A tryptophan near the N terminus of the target, a rubrerythrin diiron-binding domain-containing protein, stood out at this site, surrounded by nonpolar side chains of an 86-residue minibinder. The binder's third strand paired with the target strand just beyond it, while its sheet lay against the target's helices. All structures and outcomes here were computed, and none was measured.

Target: MWYVQPYHPAYPARQNNRLIKDLEKAVNGEHSAVVCYQKIAQKAPDAEAKQQILEIRQDEIRHFNAFLAFYTSLAGRKPDISITEPCPEQYWNALESALKDEQETVDFYLDIADYVKDRAIRDAFKRAAADEQNHAVWFLYFLSKR

Starting binder: MSEEEFEELMERLEELGREIVEEFGFDNFLLEALRDADGEPEIIYLIFRSGDDFFAAEAPIKDLTPEEREFLLEALREAIERARRQ

Each variant was made from the parent, the best binder up to that point, and compared with it.

## Variant 1

L34W with D53Y came out behind in the prediction. In the parent, Leu34 on strand 1 lay against target Phe64, and Asp53 on strand 3 hydrogen-bonded to target His8. The variant could not be placed reliably, so its contacts offered no explanation.

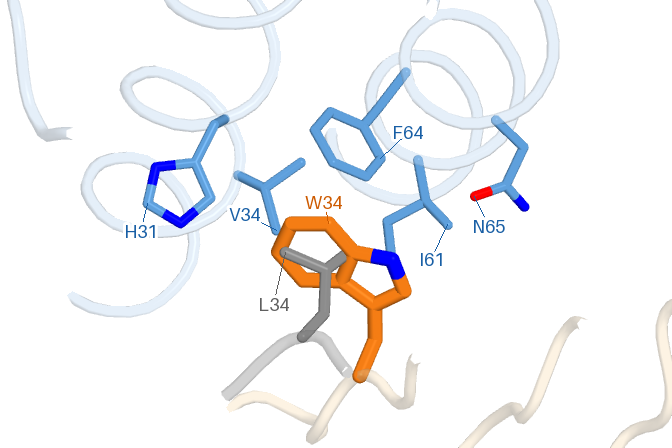
L34W near target His31, Ile61 and Phe64, with the old side chain gray, the new one orange and target residues blue. In every panel, a dashed line is a polar contact in that particular model; the text follows the consensus of the predictions, so the two can differ.

## Variant 2

With Y45F, F54V and E58R, computed binding rose sharply, and this became the parent. On strand 2, Phe45 kept target Phe64 and Asn65 and added Ile61, a largely nonpolar patch that may suit a ring without a hydroxyl. On strand 3, the smaller Val54 gave up target Phe70, while Arg58 reached target Arg62. Both kept their backbone pairing. No single mutation could be credited.

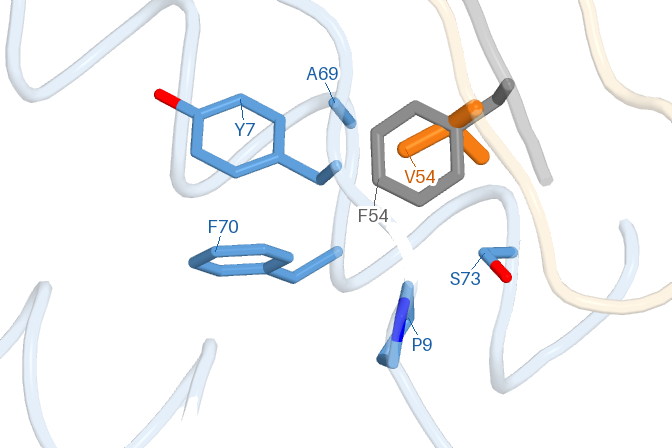
F54V beside target Tyr7, Ala69, Phe70 and Ser73.

## Variant 3

V54R fell far behind in the prediction. Binder Val54 had nestled among target Tyr7, Ala69 and Ser73, and with arginine no dependable binding arrangement emerged. A long, charged side chain probably fitted poorly where the target's strand and helix met.

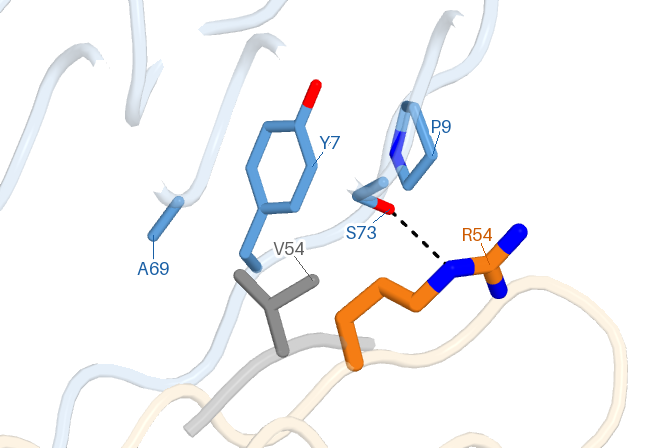
V54R with target Tyr7, Pro9, Ala69 and Ser73.

## Variant 4

D53T and F71E together came out ahead in the prediction and were carried forward. Binder Thr53 hydrogen-bonded to target His8 as aspartate had, and position 71 on helix 3 still only grazed the target's N terminus. Elsewhere, binder Leu31, Glu32 and Val54 gained contacts with target Lys78, Leu68 and Pro9, respectively, while binder Arg49 lost its packing against target Ser73. The mutated residues' own contacts did not explain the gain.

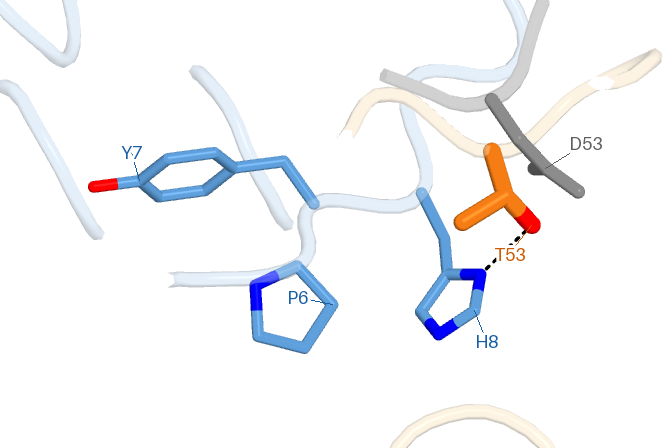
D53T beside target Pro6, Tyr7 and His8.

## Variant 5

Combining D52T, F55D and E71Q sent computed binding steeply down. The binder's placement became uncertain. Its loop residue Asp52 and helical Glu71 had only skimmed the target, whereas Phe55 on strand 3 had covered target Val4 and Pro6. A charge against that nonpolar pair was a plausible cause, though it was not isolated.

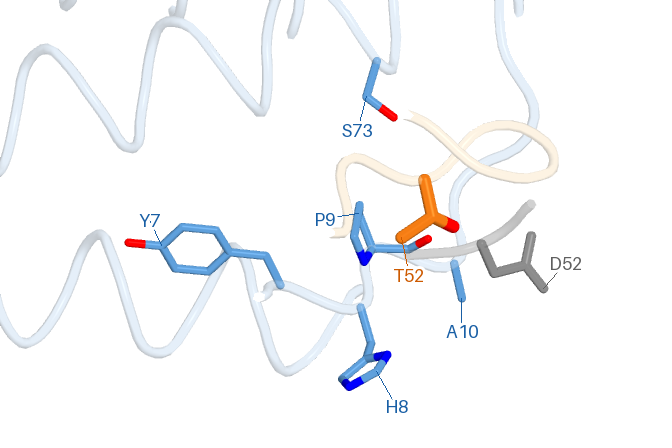
D52T, overlaid on the parent's pose, near target Tyr7, His8 and Pro9.

## Variant 6

R82E left computed binding about the same, and the parent stayed. On helix 3, the binder exchanged a hydrogen bond to the backbone of target Val4 for contact with target Pro6. Either the two balanced or neither mattered much.

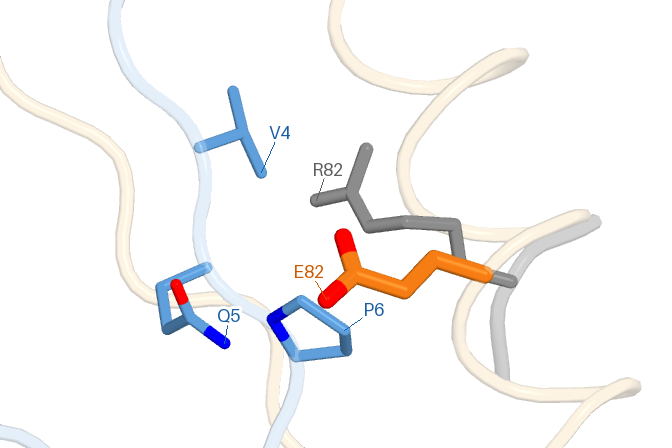
R82E near target Val4, Gln5 and Pro6.

## Variant 7

F55Y drew level in the prediction and was not kept. Both rings rested on target Val4 and Pro6, suggesting that the hydroxyl was tolerated but added little.

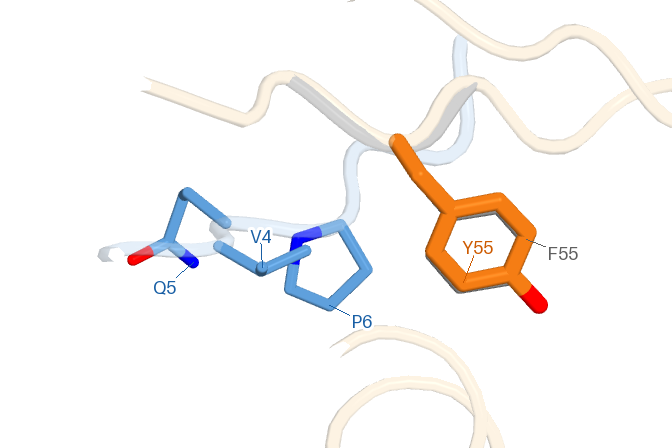
F55Y beside target Val4, Gln5 and Pro6.

## Variant 8

L30Y raised computed binding and joined the parent. Leu30 on strand 1 had touched target Thr72 and Lys78. Tyrosine kept both, extended to Gly76 and Arg77 in the target's loop, and hydrogen-bonded to the Gly76 backbone. Its longer reach and polar tip probably suited the exposed backbone there.

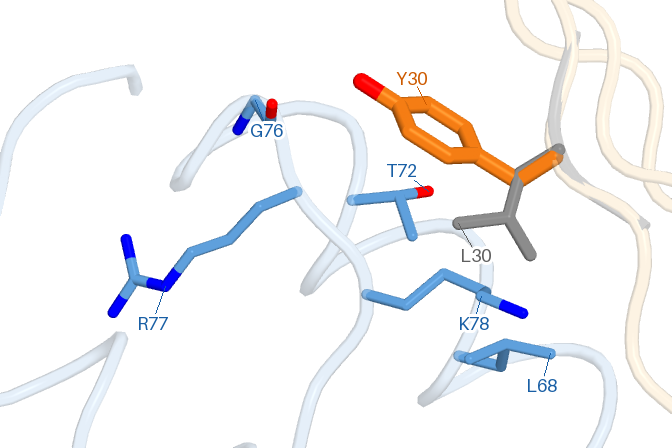
L30Y with target Thr72, Gly76, Arg77 and Lys78.

## Variant 9

The prediction put L34F, E42Q and T53W far behind. No trustworthy complex emerged. In the parent, Leu34 met target His31 and Phe64, Glu42 on strand 2 formed a salt bridge with target Arg57, and Thr53 touched target His8. Added bulk, the lost charge or both could have been responsible.

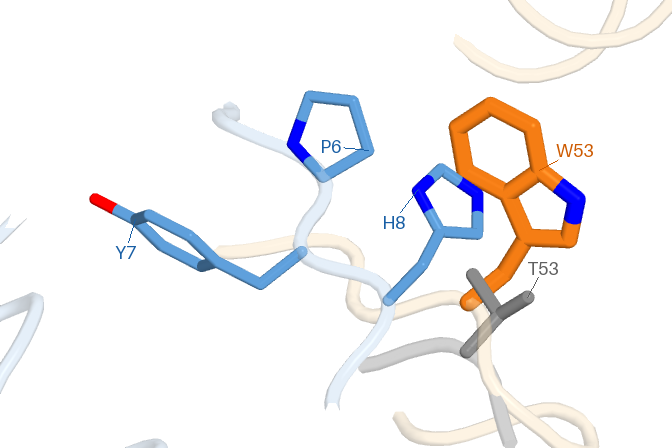
T53W, overlaid on the parent's pose, beside target Pro6, Tyr7 and His8.

## Variant 10

With I47A, R49K and T53W, computed binding went down. On strand 2, Ala47 lost target Leu68, and Lys49 kept the hydrogen bond to target Ser73 but not the packing. Binder Trp53 spread across target Pro6, Tyr7 and His8, yet binder Phe55 left target Val4, and binder Arg58 lost its hydrogen bond to target Asn65. The wider tryptophan contact apparently did not offset these losses.

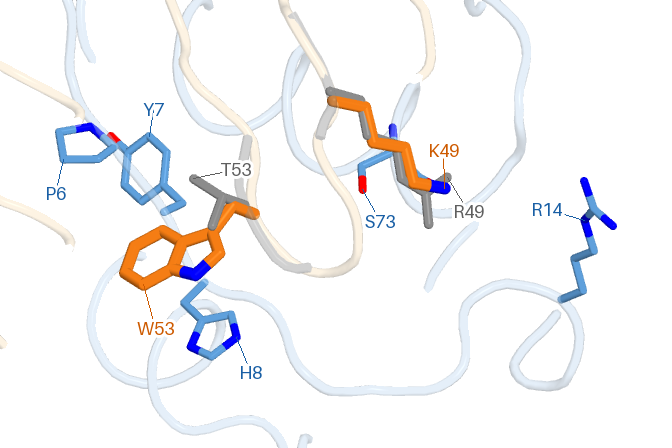
T53W and R49K with target Pro6, Tyr7, His8 and Ser73.

## Variant 11

E32Y plus R58D came out far behind in the prediction. Tyr32 on strand 1 touched target Lys78 and Ile81 but gave up the salt bridge to Lys78. Binder Asp58 retained hydrogen bonds to target Tyr3 and Asn65 but no longer lay along Arg62 and Asn65. The missing charge pair and the shorter side chain may both have contributed.

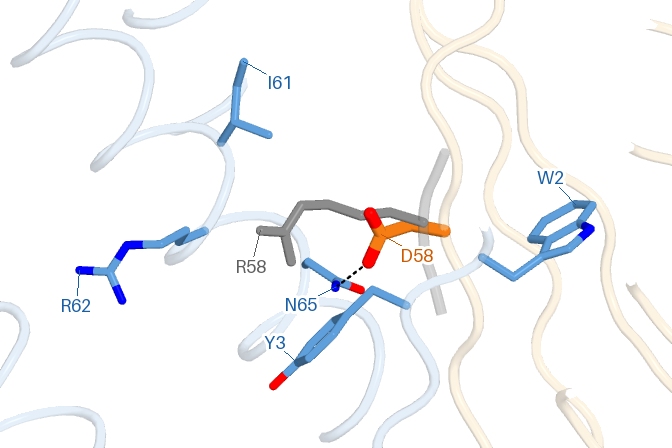
R58D near target Tyr3, Arg62 and Asn65.

## Variant 12

L34Y and V54A lowered computed binding greatly. Binder Tyr34 gained a hydrogen bond to target His31, while binder Ala54 traded target Pro9 for Ser73. Binder Tyr30 and Leu31 lost their hydrogen bonds to the target's loop, hinting that strand 1 had shifted, perhaps to accommodate the larger ring.

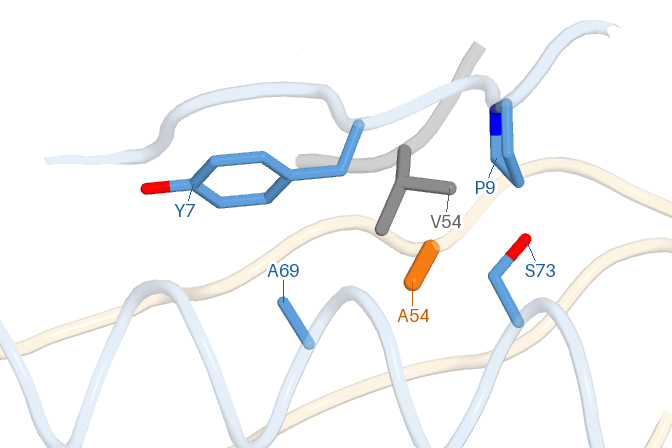
V54A with target Tyr7, Pro9, Ala69 and Ser73.

## Variant 13

Pairing L31Y with A56N left the variant far behind in the prediction. Tyr31 on strand 1 preserved the backbone hydrogen bond to target Lys78. Asn56 on strand 3 gained hydrogen bonds to target Asn65 but lost alanine's contact with target Tyr7, and binder Phe45 parted from target Ile61. A larger, polar residue at position 56 may have disturbed the close fit.

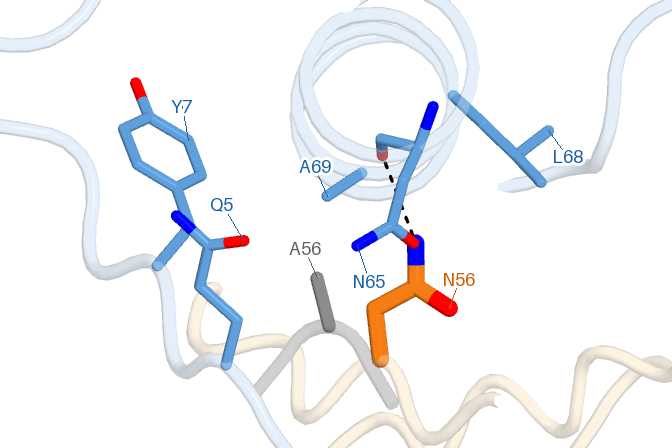
A56N among target Gln5, Tyr7, Asn65 and Ala69.

## Variant 14

V54I made little difference to computed binding, so valine stayed. Isoleucine kept the pairing with target Tyr7 and the contacts with Pro9 and Ala69, adding Ser73. The site seemed to accept either branched, nonpolar side chain.

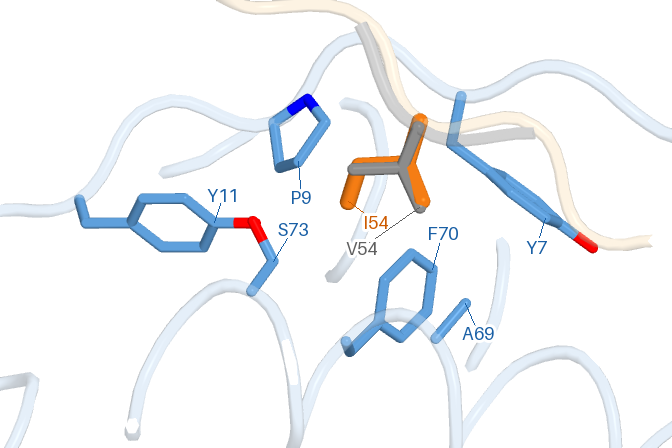
V54I beside target Tyr7, Pro9, Ala69 and Ser73.

## Variant 15

For L31T, I47W and A83D, computed binding dropped sharply. Binder Thr31 kept its backbone bond, and binder Trp47 added a hydrogen bond to target Asn65. Asp83 on helix 3 bonded to target His8 but left Val4. Meanwhile, binder Phe45 lost target Ile61 and Leu68, possibly crowded by the neighboring tryptophan. The new polar contacts seemed a poor exchange for nonpolar packing.

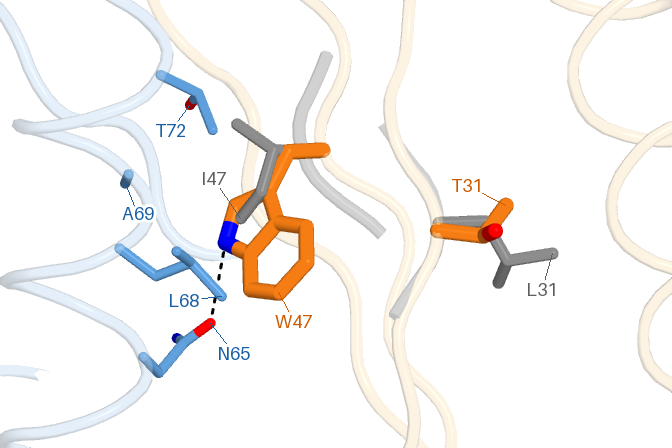
I47W and L31T, with target Asn65, Leu68, Ala69 and Thr72.

## Variant 16

Y30T, L34Y and T53S together trailed far behind in the prediction. The variant had no well-defined position on the target. It lacked the ring that had reached target Gly76, added bulk where leucine had met target His31 and Phe64, and trimmed the side chain beside target His8. These effects could not be separated.

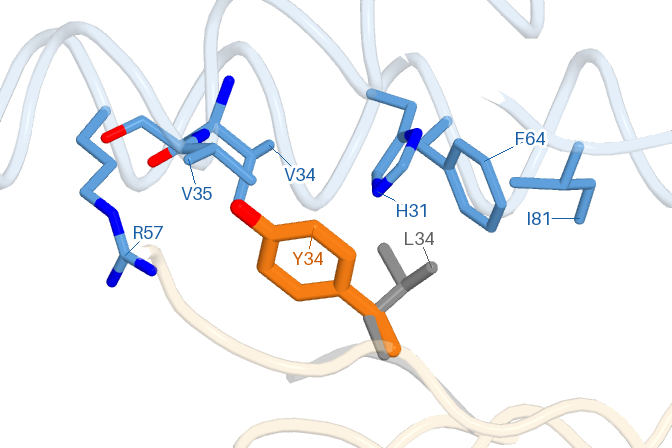
L34Y, overlaid on the parent's pose, near target His31, Val34 and Phe64.

## Variant 17

L31K with Q86A came out behind in the prediction. Binder Lys31 kept the backbone bond to target Lys78, and the binder's terminal Ala86 lost only glancing contact with target Gln5 and Pro6. Binder Tyr30 hydrogen-bonded to target Thr72 but withdrew from Gly76 and Arg77, so the cost may have been indirect.

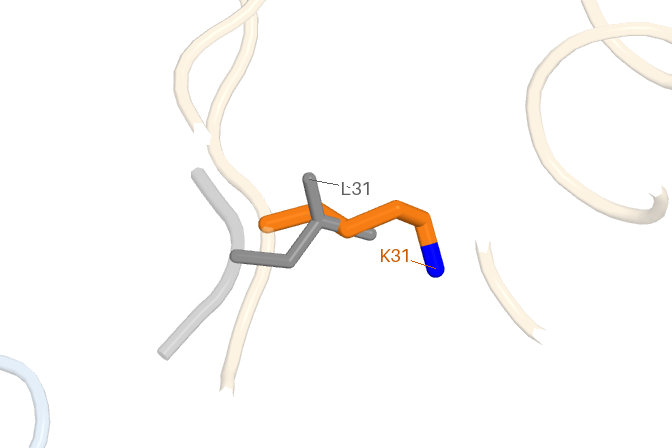
L31K, with no target residue near enough to be drawn.

## What the predictions favored

Variant 8 was the best overall, far ahead of the start in the prediction and with a confidently modelled interface. It carried L30Y, Y45F, D53T, F54V, E58R and F71E.

Final binder: MSEEEFEELMERLEELGREIVEEFGFDNFYLEALRDADGEPEIIFLIFRSGDTVFAARAPIKDLTPEEREELLEALREAIERARRQ

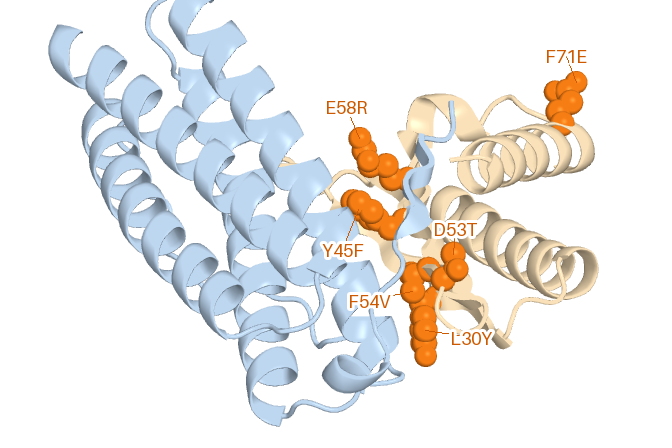
The final complex, with the target pale blue, the binder pale orange and side chains that differ from the start as orange spheres.

The favored binder paired the backbone of its residues 54, 56 and 58 with target Tyr7, Gln5 and Tyr3. It also enclosed target Trp2 with nonpolar residues, including its own Leu13, Ile44, Leu46 and Leu76, which were never varied.

Single mutations gave the firmest guidance. The predictions favored tyrosine at binder position 30 to reach the target's loop, and valine or isoleucine at 54, where arginine should be avoided. They accepted phenylalanine or tyrosine at 55, over target Val4 and Pro6.

Combined mutations suggested, less certainly, keeping binder Leu34, Phe45 and Ile47 against the target's helices, a small Ala56 and a long Arg58, and the salt bridges from binder Glu32 and Glu42 to target Lys78 and Arg57. Every variant with an aromatic residue at binder position 34, or aspartate at 55 or 83, came out behind in the prediction. Extra hydrogen bonds did not rescue computed binding when existing packing was lost across the sheet.